The target is a DUF937 domain-containing protein from Pseudomonadota: MAFAPEKQQQIANFHAPLIVNVVNSLSDTSLRPGLEQVLKASAENGWENLVGAIRKVLKGQRDSSILKGLDEEDQIIIDAILKGIQNPATMPDPNQEADPSMAAPMLAQLISGASKGDTNALSMLGQMAEQMSTTQGDLARFSTLIKPLVDGERDIDKLCDKIGPTGESLIKAILEELSKLDLH

The starting binder is a 121-residue nanobody, numbered sequentially along its chain: QVQLVESGGGLVQAGGSLRLSCAASGFTLSGAIVWWYRQAPGKEREWVAAIITGEGKTWYADSVKGRFTISRDNAKNTVYLQMNSLKPEDTAVYYCNVRRSILAGLLIKYWGQGTQVTVSA

Here is the predicted structure of the unmutated complex.
């Protein structure tokens, strides 16, 4: 079978934040400005075909012709979106707790490594910060906090001083993950 | 500078083996999905193997299952494609493709330049 159910689920889980964001934005228009920024940045970073298909879904298309011309990963993402529209219970769970916490374990691990002198972790964080700085909203504002976090800043009031709700949730999740790494 | 560089291609007789490498520089491969694609002359590009680098989960196209193995070496920031029992039908340019998702689903995709694999009868 070309797309085994386990493969489809694993790839959908990897992309759960995007899938859930698209599906929820159909009934919650307050999500649309943030979603549009993510889609624009993704298209600029090589995902033009997927973004085009997502925009068709946002306009109301639901038929399988949306999948034409998409690669395997893009087809799995769109199929998960279409299934989630029909039955929200089929959507991958982007969090077992608060989101945007899906990125927090990875960021905490990189921050911890960089603070201990791991030059690969520091290089990765620098590139992530650069790419985030080309977006708008809380993600761009959060990019300026990566260096303080590597330098050991943990005071949530200082970190969240100029941060909106989405960035605050991410910072809180990162601090929680960092505290787990420090115990071990 | 972000780069993906494939290597390890070449000419090999049917039944032989090659190991392809996809080395990343300018970013770490952890937290990505890495796909190997191939494109024979006059044909569309097709996937052959993939790995989710975080968990190490893998999958393969039916045409290569049992013969090809994808793996990763995080210390070298490299993904490999071990190709055994090669057939003339495996002749193609092989590309690695890296898909990253950062912070709330911002997606970034990279392609390598490709490495030629030629399998003679």
């Amino acid at each position: 079978m070309a797309f085994a159910p386990e493969k489809q689920q694993q790839i959908a889980n990897f992309h759960a934040p995007l899938i859930v964001n698209v599906v929820n934005s159909l009934s919650d228009t307050s999500l649309r400005p943030g979603l549009e920024q993510v889609l624009k940045a993704s298209a600029e970073n090589g995902w033009e075909n997927l973004v085009g298909a997502i925009r068709k879904v946002l306009k109301g298309q639901r038929d399988s012709s949306i999948l034409k011309g998409l690669d395997e990963e893009d087809q799995i993402i769109i199929d998960a979106i279409l299934k989630g529209i029909q039955n929200p219970a089929t959507m991958p769970d982007p969090n077992q707790e608060a989101d945007p916490s899906m990125a927090a374990p990875m960021l905490a691990q990189l921050i911890s490594g960089a603070s201990k002198g791991d030059t690969n972790a520091l290089s990765m964080l620098g590139q992530m910060a650069e790419q985030m700085s080309t977006t708008q909203g809380d993600l761009a504002r959060f990019s300026t906090l990566i260096k303080p976090l590597v330098d050991g800043e943990r005071d949530i009031d200082k970190l969240c001083d100029k941060i909106g709700p989405t960035g605050e949730s991410l910072i809180k999740a990162i601090l929680e993950e960092l505290s787990k790494l420090d115990l071990h | 500078q972000v780069q993906l560089v494939e290597s390890g291609g070449g000419l090999v007789q049917a039944g032989g083996s090659l190991r392809l490498s996809c080395a990343a520089s300018g970013f770490t491969l952890s937290g990505a999905i890495v796909w190997w694609y191939r494109q024979a002359p006059g044909k569309e590009r097709e996937w052959v193997a993939a790995i989710i680098t975080g968990e190490g989960k893998t999958w393969y196209a039916d045409s290569v299952k049992g013969r090809f193995t994808i793996s990763r070496d995080n210390a070298k920031n490299t993904v490999y494609l071990q190709m055994n029992s090669l057939k003339p039908e495996d002749t193609a340019v092989y590309y690695c493709n890296v898909r990253r998702s950062i912070l709330a689903g911002l997606l970034i995709k990279y392609w390598g330049q490709g490495t030629q694999v030629t399998v003679s009868a």

The site is mostly helical. The binder's CDR1 and CDR2 loops meet target Lys7, Gln10, Ile11 and Phe14. Its CDR3 lies against hydrophobic target residues, including Leu18, Trp47, Met128 and Met132, and forms salt bridges with an acidic patch spanning Asp71 to Asp74. All structures and binding outcomes here are computed, and none has been measured. Each candidate is made from the incumbent, the best design so far, and compared with it.

What happens when p.Leu103His and p.Leu106Tyr are made together in CDR3?

Prediction: Binding is essentially unchanged, and the starting design remains the incumbent. Binder His103 rests on target Met132 and Leu139, as leucine does. The larger Tyr106 keeps target Ala41 and trades Ser42 for Val38, Met106 and Met128. The pose shifts, and gains elsewhere may simply offset losses, such as the contact of binder Ser101 with target Phe14.

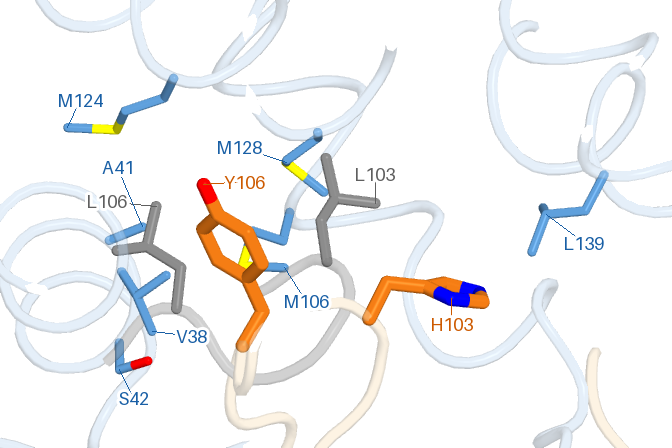
Edits p.Leu103His and p.Leu106Tyr near target Val38, Ala41, Met128 and Leu139, with old side chains gray, new ones orange and target residues blue. Each close-up shows one of several predicted models, with close polar atoms joined by dashes; the discussion ignores those that don't recur across predictions.

How does p.Arg100Phe, in CDR3, affect binding?

Prediction: Affinity decreases, and the edit is dropped. Binder Arg100 has no consistent contact with the target, and the phenylalanine candidate cannot be placed reliably. The contacts do not explain the loss, though swapping a charge for an aromatic ring could disturb the loop.

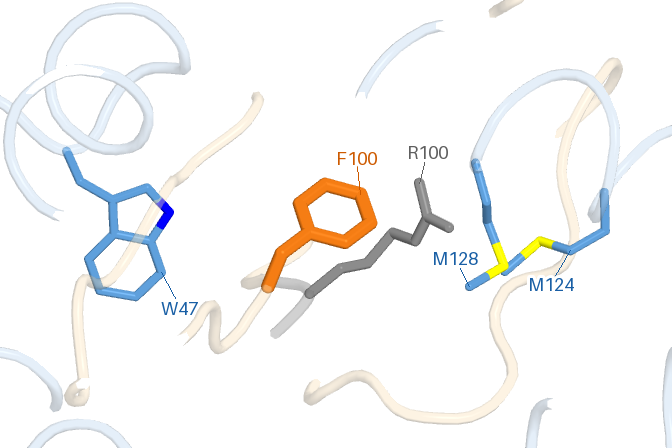
Edit p.Arg100Phe overlaid on the earlier pose, with target Trp47, Met124 and Met128.

What follows from pairing p.Lys57Ser in CDR2 with p.Ile108Leu in CDR3?

Prediction: Binding is greatly improved, and this candidate becomes the incumbent. Binder Ser57 hydrogen-bonds to target Gln10, where lysine only packs. Leu108 preserves isoleucine's contact with target Asn45 and its backbone hydrogen bond to target Trp47. Binder Trp59 gains target Phe3 and binder Leu107 gains target His15, while binder Trp35 leaves target Ile11. A small polar side chain may suit the glutamine, but neither edit can be credited alone.

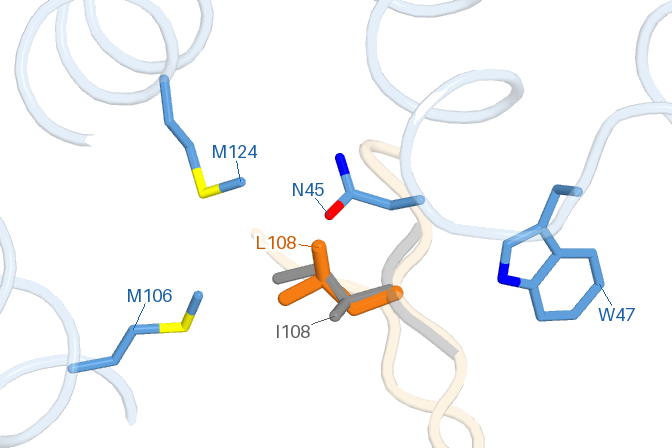
Edit p.Ile108Leu, with the old binder overlaid on the new pose, near target Asn45, Trp47 and Met106.

Does shortening that CDR3 side chain with p.Leu108Val make a difference?

Prediction: Affinity increases, and valine is carried forward. Binder residue 108 moves from target Asn45 and Trp47 to target Met102 and Ala103. Binder Phe27 also reaches target Met102 and the binder's backbone makes new hydrogen bonds, while binder Trp35 loses target Glu72 and Glu73. The smaller, branched side chain may let the nanobody settle differently.

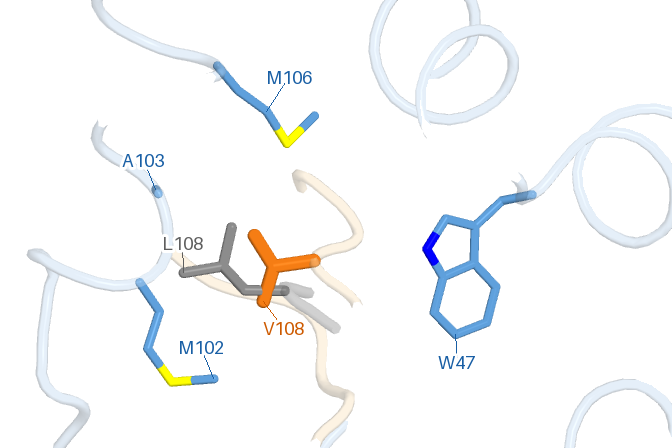
Edit p.Leu108Val, with the old binder overlaid on the new pose, near target Trp47, Met102 and Ala103.

How does a candidate with p.Trp35Ile in CDR1 and p.Ser101Met in CDR3 fare?

Prediction: Binding is sharply reduced, no dependable pose emerges, and both edits are discarded. In the incumbent, binder Trp35 covers target Phe3 and Ile11, and Ser101 hydrogen-bonds with the target's backbone at Phe14, His15 and Leu18. Methionine is longer and lacks the hydroxyl, while isoleucine offers less surface than tryptophan. Either could be responsible.

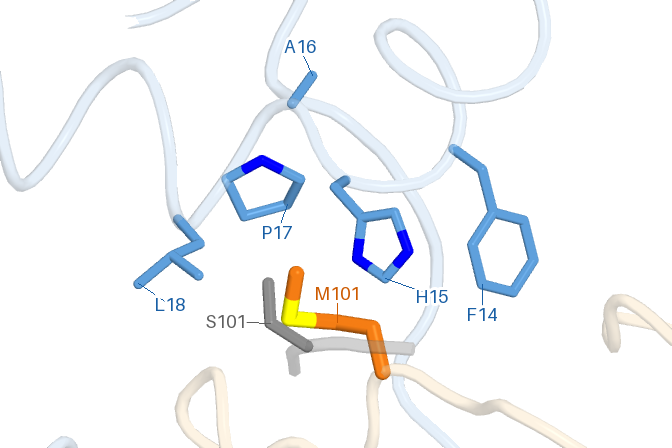
Edit p.Ser101Met beside target Phe14, His15, Pro17 and Leu18.

What does p.Ala32Ile do in CDR1?

Prediction: Binding is about the same, so the incumbent stays. Binder Ala32 only grazes target Phe14, whereas isoleucine lies against target Met102. An added hydrophobic contact evidently need not improve the interface as a whole.

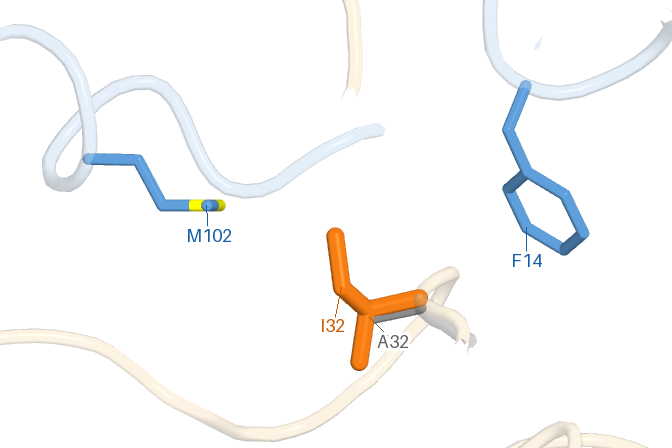
Edit p.Ala32Ile with target Phe14 and Met102.

What is the combined effect of p.Ser57Tyr, p.Ile102Leu and p.Leu106Ile?

Prediction: The trio is expected to strengthen binding and is carried forward. Binder Tyr57 spreads over target Glu6, Lys7 and Gln10, plausibly because its ring can lie along these long side chains, where serine by now makes little contact. Leu102 gives up isoleucine's packing on target Ala98, Pro100, Met102 and Ala103. Residue 106 moves from target Met106 and Met128 to Val38 and Ala41. The pose shifts, restoring hydrogen bonds from binder Trp35 and binder Trp47 to target Glu73 and Glu72, respectively. No edit's share is isolated.

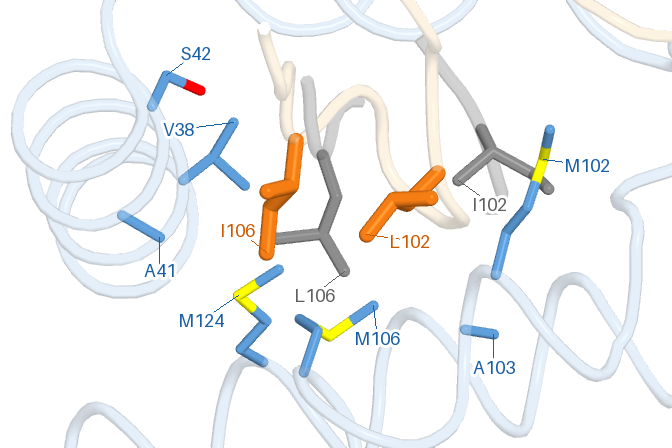
Edits p.Leu106Ile and p.Ile102Leu near target Val38, Ala41, Met102 and Met106.

Where do p.Tyr57Phe, p.Gly105Ser and p.Ile106Leu leave the design?

Prediction: This candidate is far inferior by the score, has no reliable pose and is set aside. Phe57 removes a hydroxyl beside the target's polar Glu6, Lys7 and Gln10. Ser105 adds a side chain where glycine skims target Pro17, Leu18, Val38 and Ser42, and Leu106 changes the branching against target Val38 and Ala41. Crowding at binder position 105 is one possible cause.

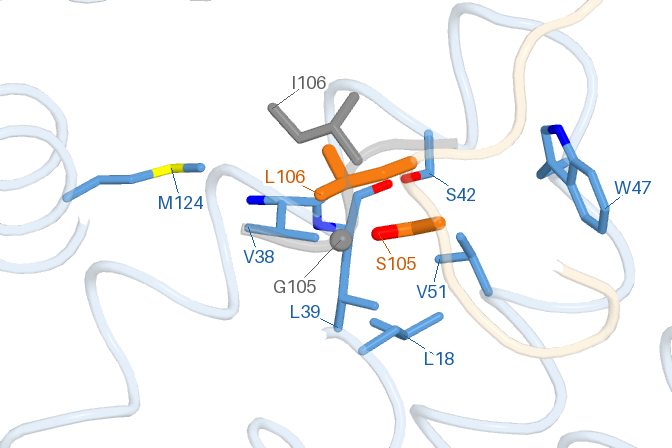
Edits p.Ile106Leu and p.Gly105Ser overlaid on the earlier pose, near target Leu18, Val38 and Ser42.

What comes of p.Arg99Lys with p.Lys109Ser, at the two ends of CDR3?

Prediction: Affinity decreases steeply, and the incumbent holds. Binder Lys99 keeps the salt bridges to target Asp71 and Glu73 and the contact with target Trp47, but no longer packs on Glu73. Ser109 retains the backbone bond to target Asn45 while losing Gly46, and the binder's own Trp47 loses target Glu72. Preserving the salt bridges is not enough, perhaps because arginine's flat head or the length of Lys109 also matters.

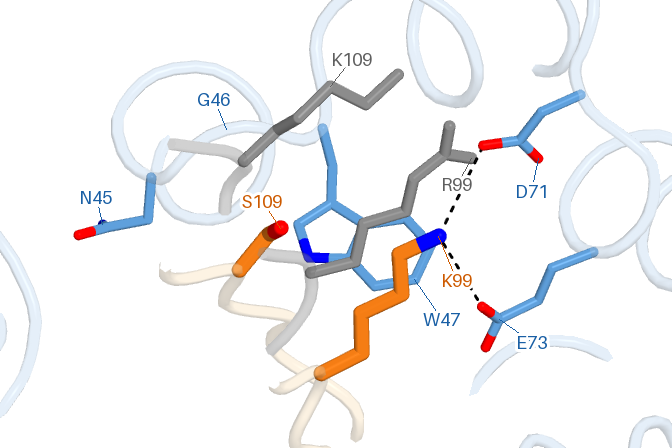
Edits p.Arg99Lys and p.Lys109Ser with target Asn45, Gly46, Trp47, Asp71 and Glu73.

How does CDR3 respond to p.Leu102Ser plus p.Ile106Pro?

Prediction: Binding is much reduced, with no trustworthy pose, and neither edit is kept. Binder Leu102 has no regular partner on the target at this stage, while Ile106 sits on target Val38 and Ala41. Proline restricts the backbone and serine removes hydrophobic bulk, so either may unsettle the loop.

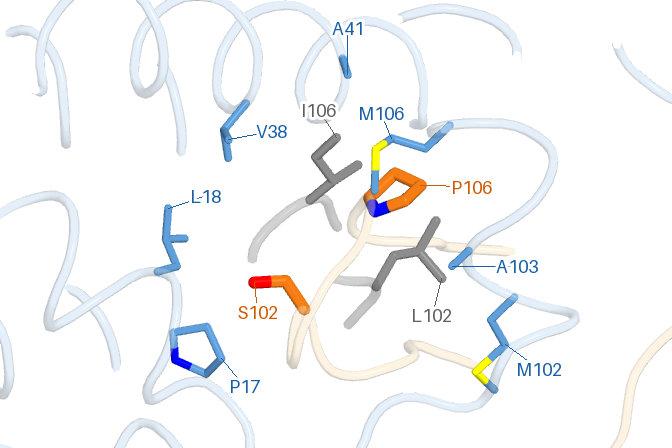
Edits p.Ile106Pro and p.Leu102Ser overlaid on the earlier pose, near target Val38, Ala41 and Met102.

What results from p.Ile33Leu, p.Ala104Glu and p.Ile106Leu together?

Prediction: The combination is expected to weaken binding severely, yields no credible pose and is rejected. In the incumbent, binder Ile33 contacts target Phe14, Ile106 contacts target Val38 and Ala41, and Ala104 brushes target Pro17, Asn21 and Val38. A long, charged glutamate may fit that largely nonpolar spot poorly. Leu106 now appears in two candidates without a reliable pose, yet earlier incumbents carry it, so the cause remains open.

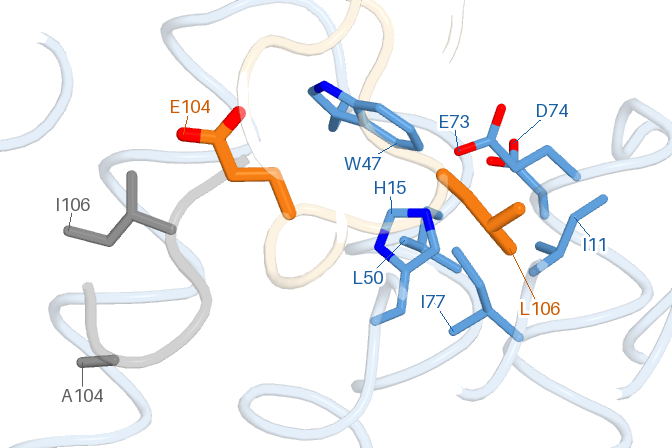
Edits p.Ile106Leu and p.Ala104Glu overlaid on the earlier pose, with target His15, Trp47 and Glu73.

How does p.Ile33Leu perform alongside p.Leu103Phe?

Prediction: Binding is improved, making this the new incumbent. Binder Leu33 keeps the contact with target Phe14. Where Leu103 meets only target Met128, Phe103 also reaches Pro100, Met102, Gln131 and Met132, and its backbone hydrogen-bonds to Gln131. Binder Ala104 gains a backbone bond to target Asn21, although binder Trp35 loses its bond to target Glu73. Flexible methionines mould well around aromatic rings, which suggests a role for Phe103, but the edits are not separated.

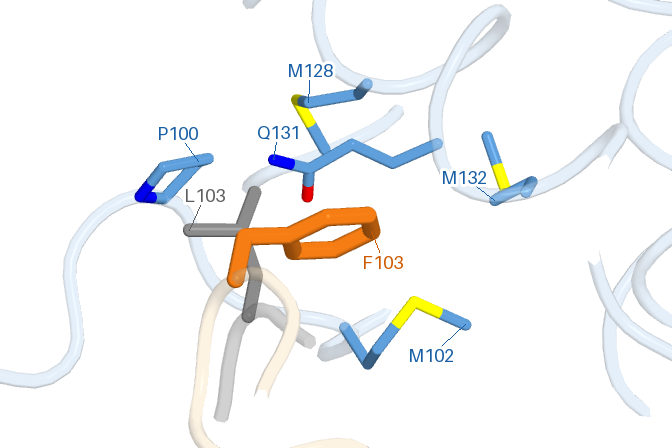
Edit p.Leu103Phe, with the old binder overlaid on the new pose, among target Pro100, Met102, Met128, Gln131 and Met132.

What does p.Leu102Ile do on its own?

Prediction: Affinity decreases markedly, so leucine stays. Both isomers touch target Gln131, but with isoleucine, binder Phe103 loses target Pro100 and Met102, and binder Ser101 loses target Phe14, despite gains elsewhere. Branching next to the backbone may misplace these neighbours. Earlier incumbents carry Ile102, so the penalty probably depends on the present loop.

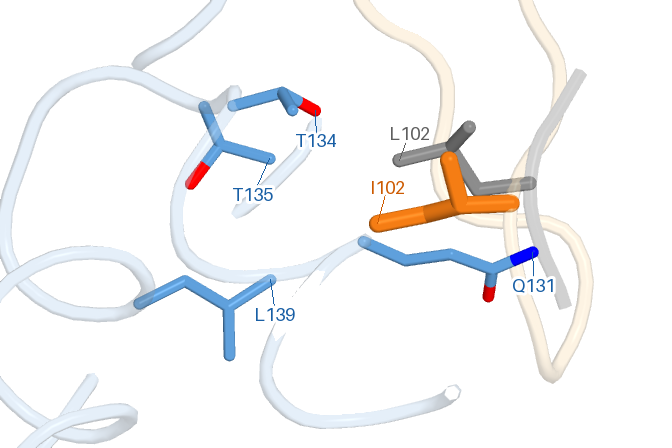
Edit p.Leu102Ile near target Gln131, Thr134, Thr135 and Leu139.

How does p.Tyr57Arg, in CDR2, compare?

Prediction: It is far inferior by the score, and tyrosine is retained. Both side chains lie against target Gln10, and the only contact lost is the distant one between binder Phe103 and target Pro100. That hardly explains so large a drop. The earlier gain on replacing Lys57, albeit in a paired edit, also hints that positive charge suits this position poorly.

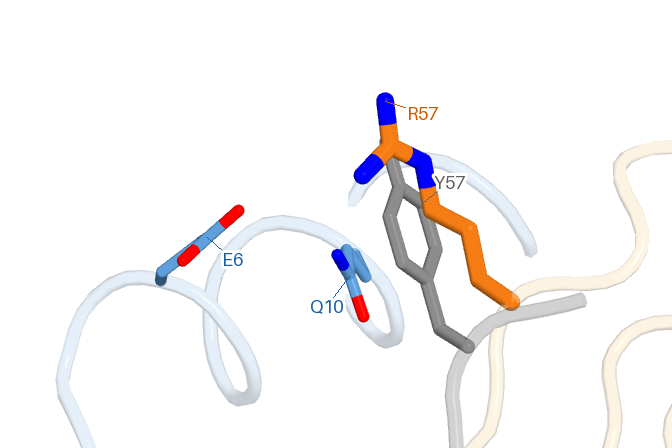
Edit p.Tyr57Arg beside target Glu6 and Gln10.

What happens when p.Trp59Asp in CDR2 accompanies p.Leu102Ile?

Prediction: Binding is strongly reduced, and the incumbent stands. Binder Trp59 spans target Lys7, Gln10 and Ile11, whereas the small, charged aspartate meets Phe3 and Lys7. Ile102 only brushes target Gln131, and binder Phe103 loses target Pro100, Met102 and Gln131. Losing the broad ring may hurt, but p.Leu102Ile alone already causes a large predicted drop.

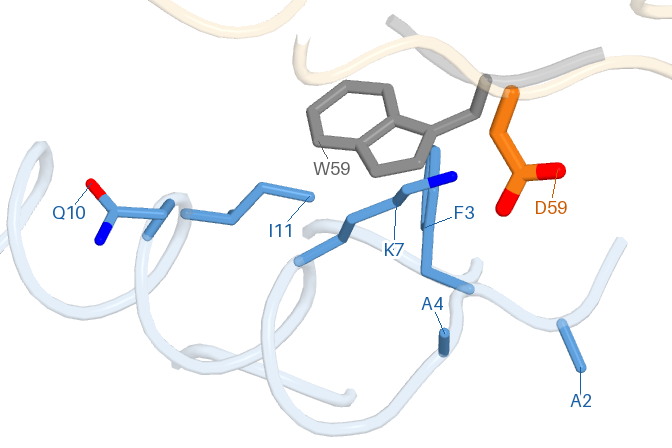
Edit p.Trp59Asp with target Phe3, Lys7, Gln10 and Ile11.

What is the effect of combining p.Gly31Tyr, p.Leu33Lys and p.Phe103Leu?

Prediction: Affinity decreases greatly, the pose shifts, and the edits are not kept. Binder Tyr31 reaches target Asp99 and Met102, where glycine only grazes Phe14. Lys33 keeps target Phe14 and adds a hydrogen bond to His15 and a salt bridge to Glu73. Leu103 exchanges phenylalanine's broad contacts for target Ala103 and Leu139, and the hydrogen bonds from binder Arg100 to target Thr134 and binder Ala104 to target Asn21 disappear. These losses may outweigh the new CDR1 contacts.

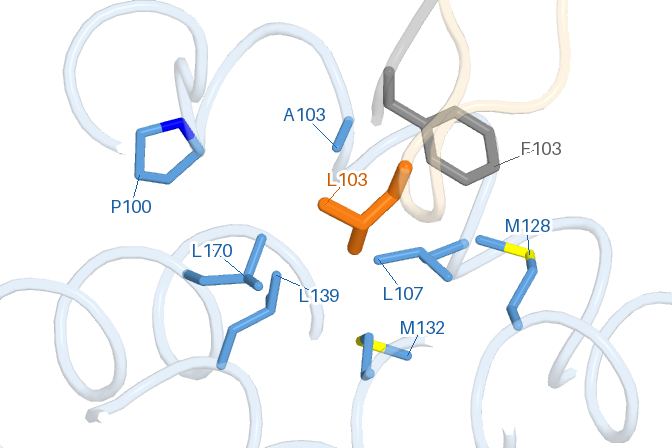
Edit p.Phe103Leu near target Pro100, Ala103, Met128, Met132 and Leu139.

The best design overall is the candidate that adds p.Ile33Leu and p.Leu103Phe. It also carries p.Lys57Tyr, p.Ile102Leu, p.Leu106Ile and p.Ile108Val relative to the start. Its interface is modelled with confidence, and its predicted binding is greatly improved over the starting nanobody's.

Its sequence is: QVQLVESGGGLVQAGGSLRLSCAASGFTLSGALVWWYRQAPGKEREWVAAIITGEGYTWYADSVKGRFTISRDNAKNTVYLQMNSLKPEDTAVYYCNVRRSLFAGILVKYWGQGTQVTVSA

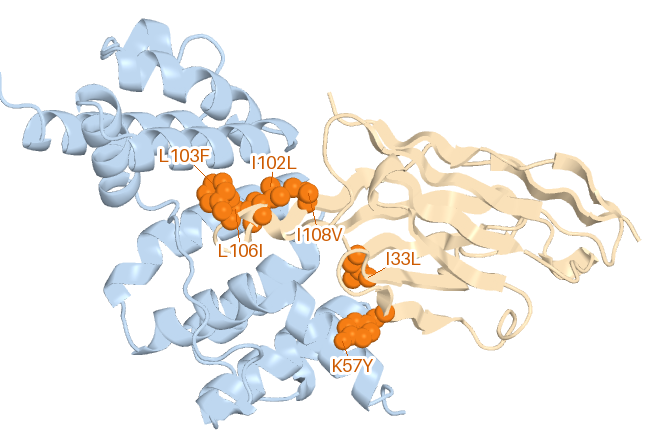
The whole final complex, with the target pale blue, the binder pale orange and side chains that differ from the start as orange spheres.

For this target, the predictions favor an interface carried mainly by a hydrophobic CDR3. Binder position 103 does best in the design with an aromatic ring among target Met102, Met128 and Met132, and leucine beside it at 102. Aliphatic Ile106, Leu107 and Val108 cover target Val38, Leu18, Trp47 and Thr135, while the loop's backbone hydrogen-bonds to target Asn21, Ser42, Asn45 and Trp47. Binder Arg99 supplies a positive charge for target Glu73, and Lys109 lies against target Trp47. Outside CDR3, aromatic Tyr57 and Trp59 cover the target helix around Gln10, and aliphatic Leu33 meets target Phe14.

The clearest things to avoid, each predicted to weaken binding as a single edit, are phenylalanine at binder position 100, arginine at 57 and, in the final loop, isoleucine at 102. With less certainty, since the evidence comes from combined edits, the predictions favor keeping binder positions 101, 104 and 105 small, retaining Trp35 and avoiding proline at 106.